User: Which surface of holo-[acyl-carrier-protein] synthase from Actinomycetota does this antibody Fv cover?

Target: MIGLGIDAVEVDRFRRTLARTPGIRARLFTPAELEYVSAKADPAPSLAARFAAREAVMKALGVGLGAFGFHDVSVMVETSGQPRLLVSGRAAELSDAAGVTRWHLSITHVDLVAIAAAAAL

Starting Fv: VH: EVQLVQSGAEVKKPGESLKISCKGSGYTDFPYYIGWVRQMPGKGLEWMGMILVDFPRKYYSEKFKVQVTISADKSISTAYLQWSSLKASDTAMYYCARSELMGTTAYPYWGQGTLVTVSS VL: DIVMTQTPLSLSVTPGQPASISCRSSQSLQLSDGTNLLHWYLQKPGQSPQLLIYEGSNRYSGVPDRFSGSGSGTDFTLKISRVEAEDVGVYYCMQTFGRAITFGQGTKVEIK

The two are predicted to dock like this:
């Protein structure tokens, strides 16, 4: 295992940030991620988990602010319901340079908190 | 135009607590980071950590991680740097600086600095 | 953490003459698209740091064209084509590639 990152996001605070900052959803999340949550009555837990996934990837790679864009990491959901990381752009370049051949992602959320763990293999 | 205004100079004794502030104005609707930089007398610049104000999300230098707390109150556009127990070695100038989340990672905007003097 | 090493630490320059400051990092700061996460600041006496150059070679708004940045990967240079009195102060390089942001030790530039 090349790296492991974990991150947690408070859902209520995240929901308030999404509500008060016009345009933030498109800046943080890919069109595919926004489409996935569009059918949900409350997308905030799912989006909080996807934000946590980006932070978890940064921690796993040991990189900081500006090393890759928020759209360079996204979460897709397989037909099984299993979440997977999609890593592209600068994030993919950093991932390849670190010798990462695949990623494992685990996501969960409850009413209060969303958690993501990203393992770089 | 983005501006950062810091709280005034402080004279403290070892063991006292302290919370200094950095108030921003002229921001966009996009999230931003506020970083804290220490400069000891006659020394260089040291990054202490930063906060993404909107969420919030905190990042610390390992050197400062257990020494200080970084926080923010988005409703008044203010970030804070806090010590629970000051030491004489905390005597320094403290700057806040700002970068935009999706912009350059450099800090284009800086506060005027807060001089903290801790004398035994 | 990424260690940033500046040379020289002190520089005394005749007005109107060029100056050059080197910054080396303990690991590459360059992304695969060529972007270098290395920035230059000037701290004039009694003032806050001010951004001069971002991402290796881009002059920040309002910075005179006598300032230029070059280099890539681990080796970077700030050049001042003709030093003026208002250029006196301490110059710092700063990297934003790592999890922790780090500065070089600083280069003090004086007029002689």
């Amino acid at each position: 295992m090349i790296g492991l990152g974990i991150d947690a996001v408070e859902v209520d605070r995240f929901r308030r940030t999404l509500a008060r900052t016009p345009g933030i959803r498109a800046r943080l999340f890919t069109p595919a991620e926004l489409e996935y949550v569009s059918a949900k009555a409350d997308p905030a837990p799912s989006l909080a988990a996807r934000f946590a996934a980006r932070e978890a990837v940064m921690k796993a790679l040991g990189v900081g602010l500006g090393a890759f864009g928020f759209h360079d990491v996204s979460v897709m959901v397989e037909t099984s319901g299993q979440p997977r990381l999609l890593v592209s752009g600068r994030a993919a370049e950093l991932s390849d340079a670190a010798g990462v051949t695949r990623w494992h992602l685990s996501i969960t959320h409850v009413d209060l908190v969303a958690i993501a763990a990203a393992a770089a293999l | 135009e983005v501006q950062l205004v810091q709280s005034g100079a402080e004279v403290k004794k070892p063991g006292e607590s302290l919370k200094i502030s950095c108030k921003g104005s002229g921001y966009t609707d996009f999230p931003y980071y506020i970083g804290w930089v220490r400069q000891m007398p006659g020394k260089g610049l040291e990054w202490m950590g930063m906060i993404l104000v909107d969420f919030p999300r905190k990042y610390y230098s390992e050197k400062f991680k257990v020494q200080v707390t970084i926080s923010a109150d988005k409703s008044i556009s203010t970030a804070y740097l806090q010590w629970s127990s000051l030491k004489a070695s905390d005597t320094a100038m403290y700057y806040c600086a700002r970068s935009e989340l999706m912009g350059t990672t450099a800090y284009p905007y800086w506060g005027q600095g807060t001089l903290v003097t801790v004398s035994s | 953490d990424i260690v940033m090493t500046q040379t020289p630490l002190s520089l005394s320059v005749t007005p109107g003459q060029p100056a050059s400051i080197s910054c080396r990092s303990s690991q590459s700061l360059q992304l695969s698209d060529g972007t270098n996460l290395l920035h230059w600041y000037l701290q004039k006496p009694g003032q806050s740091p001010q951004l001069l150059i971002y991402e290796g070679s881009n002059r920040y708004s309002g910075v005179p064209d006598r300032f230029s940045g070059s280099g890539s990967g681990t080796d970077f240079t700030l050049k001042i084509s003709r030093v003026e009195a208002e250029d006196v102060g301490v110059y710092y390089c700063m990297q934003t590639f790592g999890r922790a942001i780090t500065f070089g030790q600083g280069t003090k530039v004086e007029i002689k």

Model: It covers several helices, a short stretch of strand and a glycine-rich loop, where hydrophobic side chains lie among charged ones. All structures and binding effects here are computed, with none measured in an experiment. Numbering runs sequentially along each chain instead of following an antibody scheme.

User: What happens with heavy-chain Met102Phe/light-chain Asp33Gly?

Model: The modelled interaction gets stronger, so this design becomes the reference, the best so far, on which further edits are made and judged. In CDR-H3, Met102 rests against target Phe70, while Phe102 reaches target Arg27 as well. In CDR-L1, Asp33 forms a salt bridge with target Arg90, whereas glycine only grazes target Glu93. Light-chain Arg99 also gains a hydrogen bond to the backbone of target Val63. This comparison alone cannot separate the two edits.

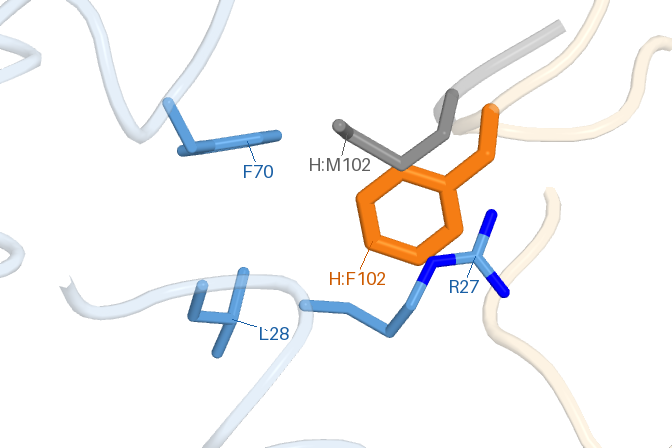
Heavy-chain Met102Phe, with the old side chain in gray, the new one in orange, and target Arg27, Leu28 and Phe70 in blue. In every panel, a dashed line is a polar contact in that particular model; only those that persist from model to model count as bonds in the text.

User: What about reversing one of them, with light-chain Gly33Asp?

Model: The prediction is essentially unchanged, and the reference keeps glycine. Aspartate restores the salt bridge to target Arg90, but the cost of shedding water may cancel the attraction. Since either residue serves here, the earlier gain appears to come from heavy-chain Phe102.

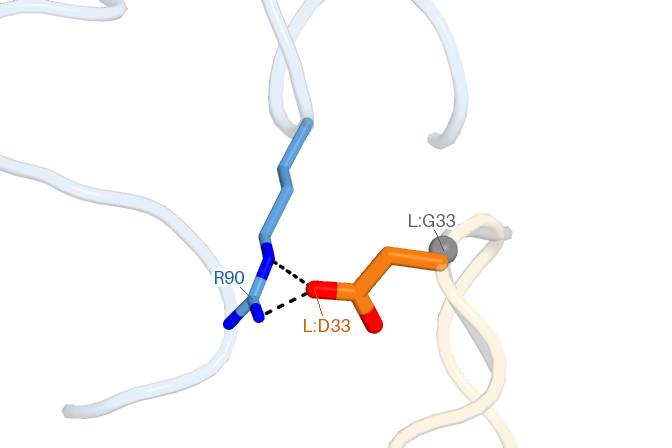
Light-chain Gly33Asp beside target Arg90.

User: How does heavy-chain Tyr33Leu fare?

Model: It outperforms the reference in silico and is carried forward. This CDR-H1 tyrosine touches target Leu65 in the starting design but has no stable contact in the reference. Leucine settles against Leu65, suggesting that a smaller aliphatic side chain fits better beside that nonpolar loop residue. The gain comes despite heavy-chain Arg57 now lying near the similarly charged target Lys59.

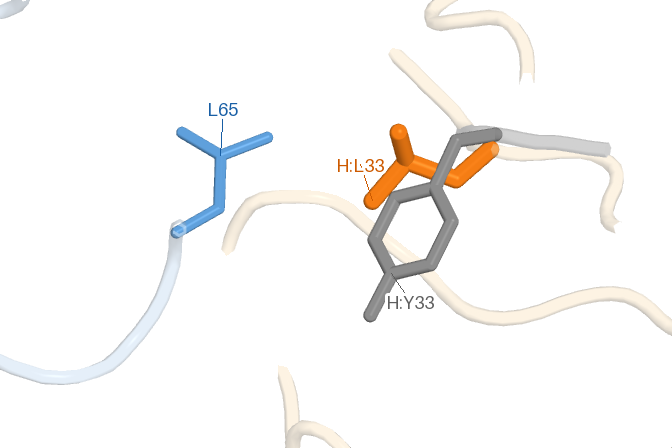
Heavy-chain Tyr33Leu beside target Leu65.

User: And heavy-chain Tyr59Lys/light-chain Phe97Leu?

Model: The pair is predicted to destabilize the complex, so the reference stands. In CDR-H2, Tyr59 hydrogen-bonds to target Glu55 and lies against both it and Leu65; lysine keeps only the Leu65 contact. In CDR-L3, Phe97 nestles against target Val63 and Leu94 and makes a backbone hydrogen bond with Gly64, whereas leucine loses that bond and merely brushes the surface. The antibody also shifts on the target, rearranging other contacts. Either lost ring could be responsible.

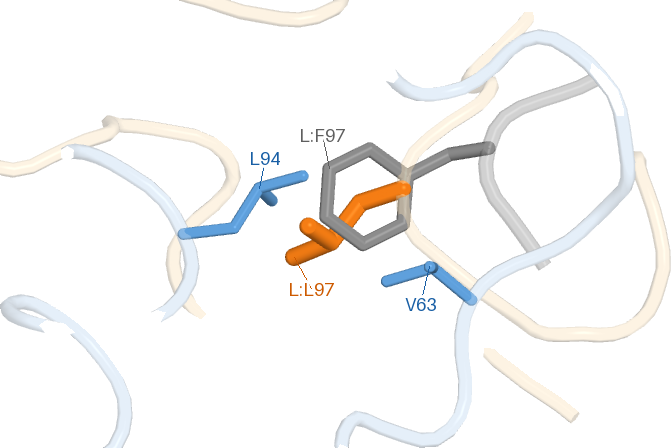
Light-chain Phe97Leu with target Val63 and Leu94.

User: What does heavy-chain Tyr59Asn/light-chain Leu31Phe do?

Model: The modelled interaction gets much weaker, and neither edit is kept. Asparagine holds none of the tyrosine's contacts with target Glu55 and Leu65, probably because it is too short. In CDR-L1, Leu31 touches target Ala67 and Arg90, while phenylalanine meets Leu94 instead. Both designs that replace heavy-chain Tyr59 suffer, which suggests it matters, though each includes a second edit.

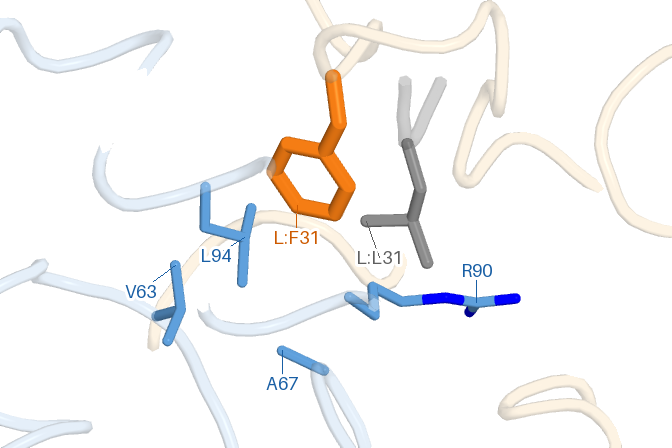
Light-chain Leu31Phe among target Val63, Ala67, Arg90 and Leu94.

User: How about heavy-chain Phe55Val/light-chain Ser32His?

Model: This design underperforms in silico and is set aside. Phe55 of CDR-H2 sits among target Phe14, Thr17, Leu28 and Phe51. Valine keeps both aromatic neighbors and makes a backbone hydrogen bond to Thr17, but no longer reaches Leu28. In CDR-L1, histidine still touches target Glu93 but lacks the serine's hydrogen bond to it. An underfilled hydrophobic patch and a lost polar contact are both plausible causes.

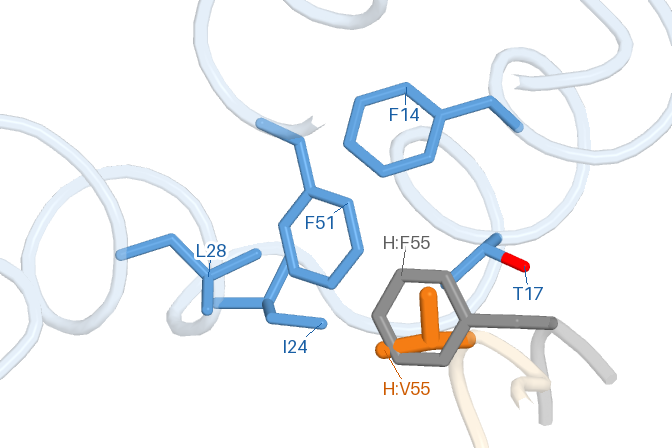
Heavy-chain Phe55Val among target Phe14, Thr17, Ile24, Leu28 and Phe51.

User: What is predicted for heavy-chain Phe102Ile?

Model: It is expected to hurt, so phenylalanine stays. In the reference, the ring spans target Arg27, Leu28 and Phe70, while isoleucine reaches only Phe70. Neighboring heavy-chain Leu101 also loses contact with target Leu65. A shorter, branched side chain seems unable to cover the same area.

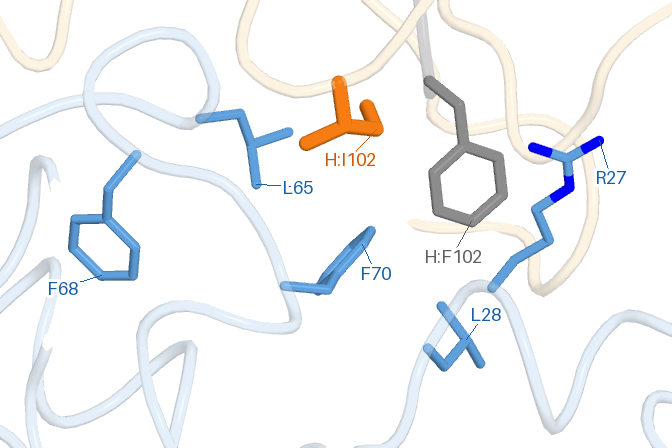
Heavy-chain Phe102Ile with target Arg27, Leu28, Leu65, Phe68 and Phe70.

User: And heavy-chain Phe102Leu?

Model: Leucine also weakens the modelled interaction and is not adopted. It retains target Arg27 but gives up Leu28 and Phe70. Hydrogen bonds from heavy-chain Asp54 to target Thr17 and from light-chain Ser32 to target Glu93 disappear too. Methionine, isoleucine and leucine are all hydrophobic, so phenylalanine's advantage probably lies in its broad, flat ring.

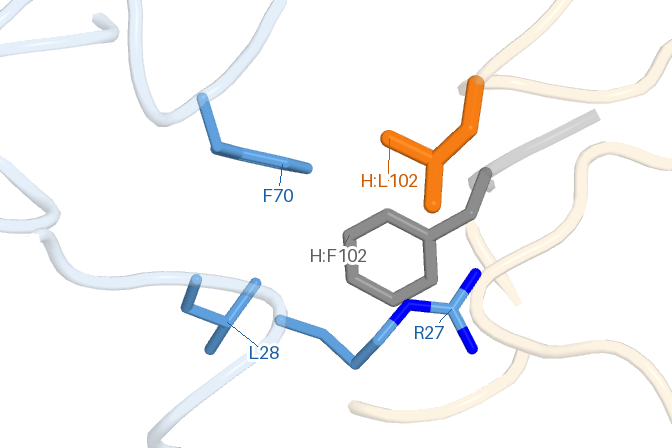
Heavy-chain Phe102Leu with target Arg27, Leu28 and Phe70.

User: What happens with light-chain Gly98Glu?

Model: It is predicted to destabilize the complex severely, and glycine remains. Either residue at this CDR-L3 position only skims target Gly62, Val63 and Gly64. Elsewhere, heavy-chain Leu101 comes away from target Leu65, but the contacts do not explain so large an effect. One possibility is that a negative charge sits poorly near the loop's backbone carbonyls.

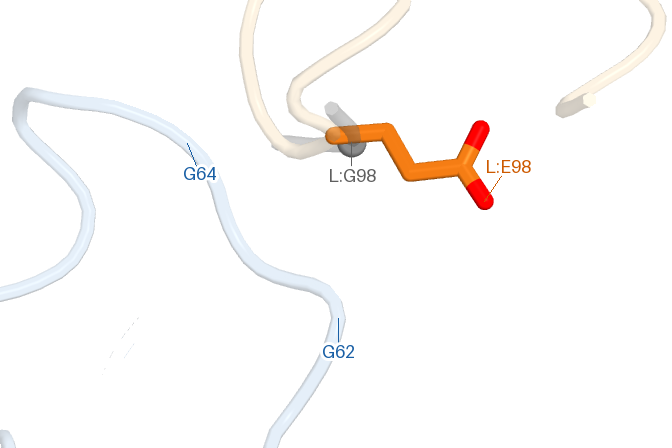
Light-chain Gly98Glu near target Gly62 and Gly64.

User: How does light-chain Thr35Ile compare?

Model: This edit is expected to help, and it joins the reference. The CDR-L1 threonine hydrogen-bonds to target Arg90, which isoleucine hardly contacts, so the local change offers no clear explanation. Heavy-chain Lys74 no longer sits close to target Arg20, which might ease repulsion, but the link to this edit is uncertain.

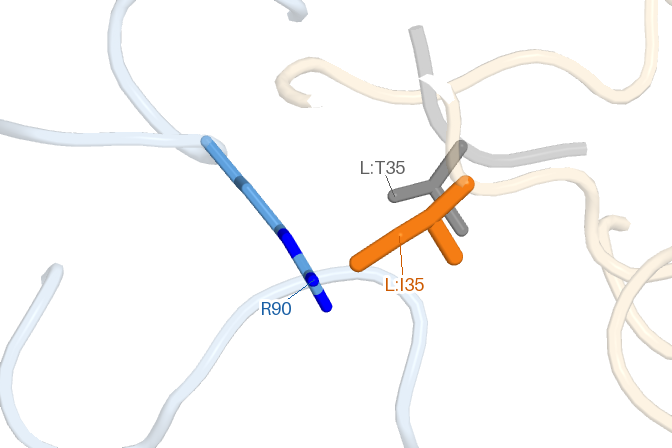
Light-chain Thr35Ile beside target Arg90.

User: What about heavy-chain Phe30Asp?

Model: The design outperforms the reference in silico and replaces it. Phe30 in CDR-H1 makes only glancing contact with target Thr21, Pro22 and Arg27, whereas aspartate forms a salt bridge with Arg27. The likely benefit is that a poorly buried ring gives way to a charge that complements its neighbor.

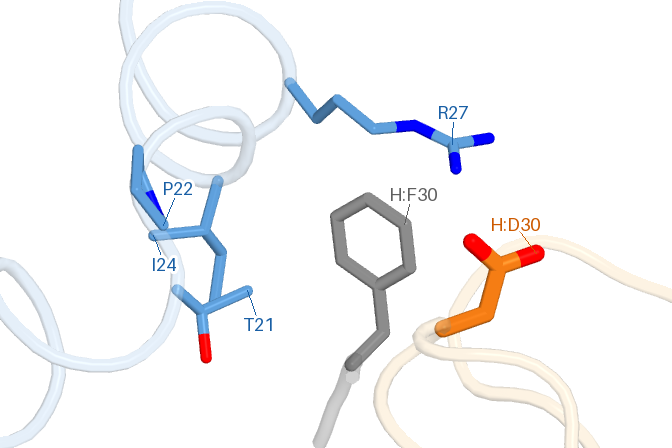
Heavy-chain Phe30Asp with target Thr21, Pro22, Ile24 and Arg27.

User: And heavy-chain Pro56Gly/Ser99Arg?

Model: Together they are predicted to stabilize the complex, and both enter the reference. In CDR-H2, proline leans on target Arg13, which glycine scarcely reaches, and adjacent heavy-chain Phe55 loses its contact with target Phe51. In CDR-H3, serine has no lasting target contact, while the longer arginine donates a hydrogen bond to the backbone of target Leu65. That bond may outweigh the lost packing, or glycine may relax its loop; neither edit is assessed alone.

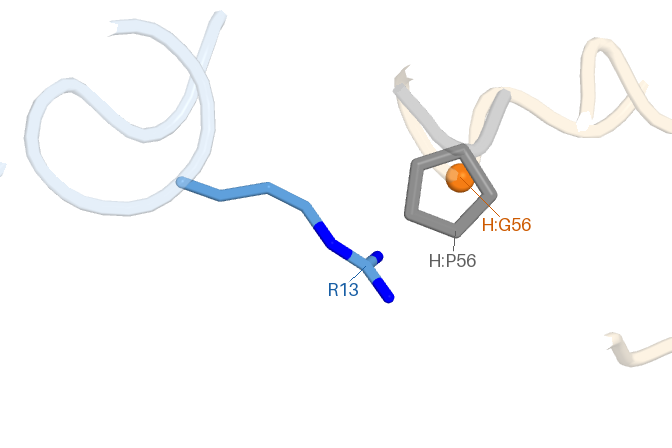
Heavy-chain Pro56Gly beside target Arg13.

User: What does heavy-chain Leu33Ile do?

Model: The modelled interaction stays about as strong, so leucine is retained. Both isomers lie against target Leu65, suggesting that this spot suits a medium aliphatic side chain wherever it branches.

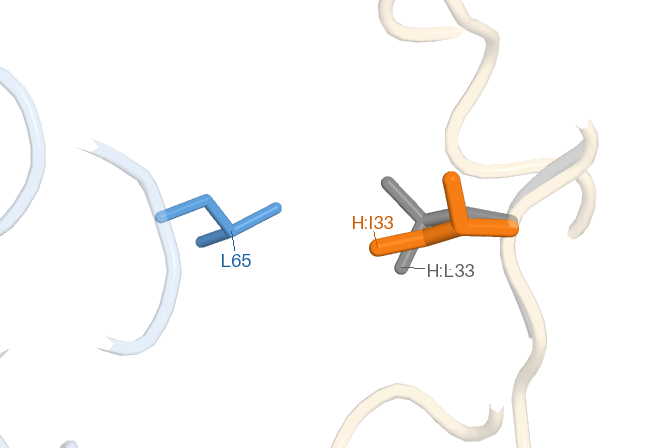
Heavy-chain Leu33Ile beside target Leu65.

User: How does light-chain Gly98His fare?

Model: It performs about level with the reference in silico, and glycine stays. In the current reference, Gly98 shares a backbone hydrogen bond with target Gly64; histidine loses this and only brushes the loop. Meanwhile, light-chain Arg99 exchanges its hydrogen bond to the backbone of target Val63 for one to Gly62. Since a bulky histidine is tolerated, glutamate's penalty more likely reflects charge than size, although the two are judged against different references.

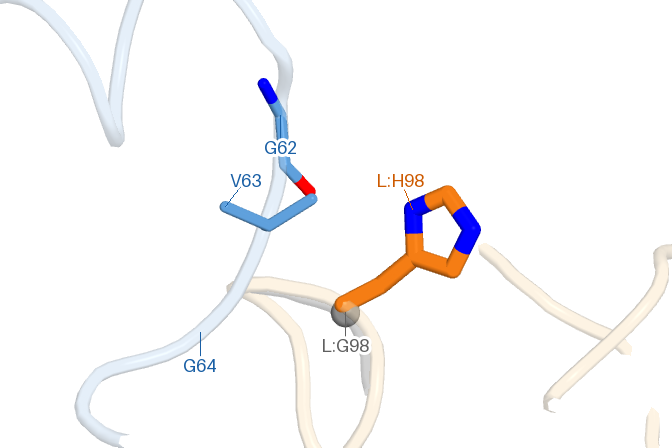
Light-chain Gly98His near target Gly62, Val63 and Gly64.

User: Which design comes out best overall?

Model: The one combining heavy-chain Phe30Asp/Tyr33Leu/Pro56Gly/Ser99Arg/Met102Phe with light-chain Asp33Gly/Thr35Ile. It far outperforms the starting design in silico, and its interface is predicted with confidence.

Its sequence: VH: EVQLVQSGAEVKKPGESLKISCKGSGYTDDPYLIGWVRQMPGKGLEWMGMILVDFGRKYYSEKFKVQVTISADKSISTAYLQWSSLKASDTAMYYCARRELFGTTAYPYWGQGTLVTVSS VL: DIVMTQTPLSLSVTPGQPASISCRSSQSLQLSGGINLLHWYLQKPGQSPQLLIYEGSNRYSGVPDRFSGSGSGTDFTLKISRVEAEDVGVYYCMQTFGRAITFGQGTKVEIK

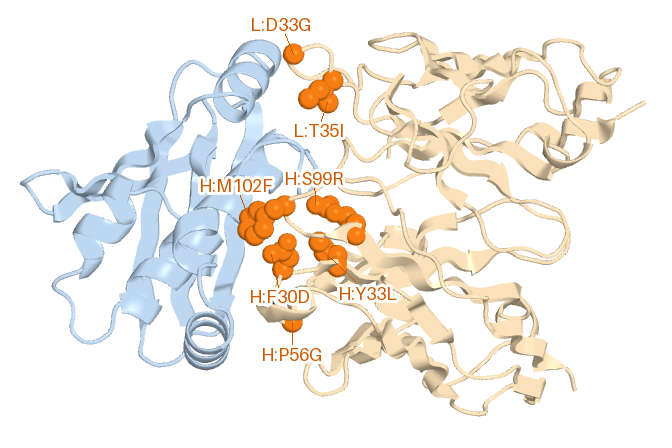
The whole final complex, with the target in pale blue, the binder in pale orange and side chains that differ from the start as orange spheres.

User: What does this target want from a binder?

Model: The predictions favor well-fitted hydrophobic contacts bordered by polar ones. On the heavy chain, the clearest preferences are an aromatic ring at 102 across target Arg27, Leu28 and Phe70, leucine or isoleucine at 33 against target Leu65, and aspartate at 30 facing target Arg27.

Paired edits give less direct support for heavy-chain Phe55 in the hydrophobic patch, Tyr59 at target Glu55, and Gly56 together with Arg99. The same goes for light-chain Leu31, Ser32 and Phe97, which meet the target's loop and the helix bearing Glu93 and Leu94. Heavy-chain Arg57 forms modelled salt bridges with target Asp7 and Glu55, though no edit probes it.

The predictions disfavor glutamate at light-chain 98, aliphatic replacements at heavy-chain 102 and, more tentatively, removing the other well-packed rings. They also show no need for light-chain 33 or 35 to bond with target Arg90, so a salt bridge or hydrogen bond is best judged by where it sits.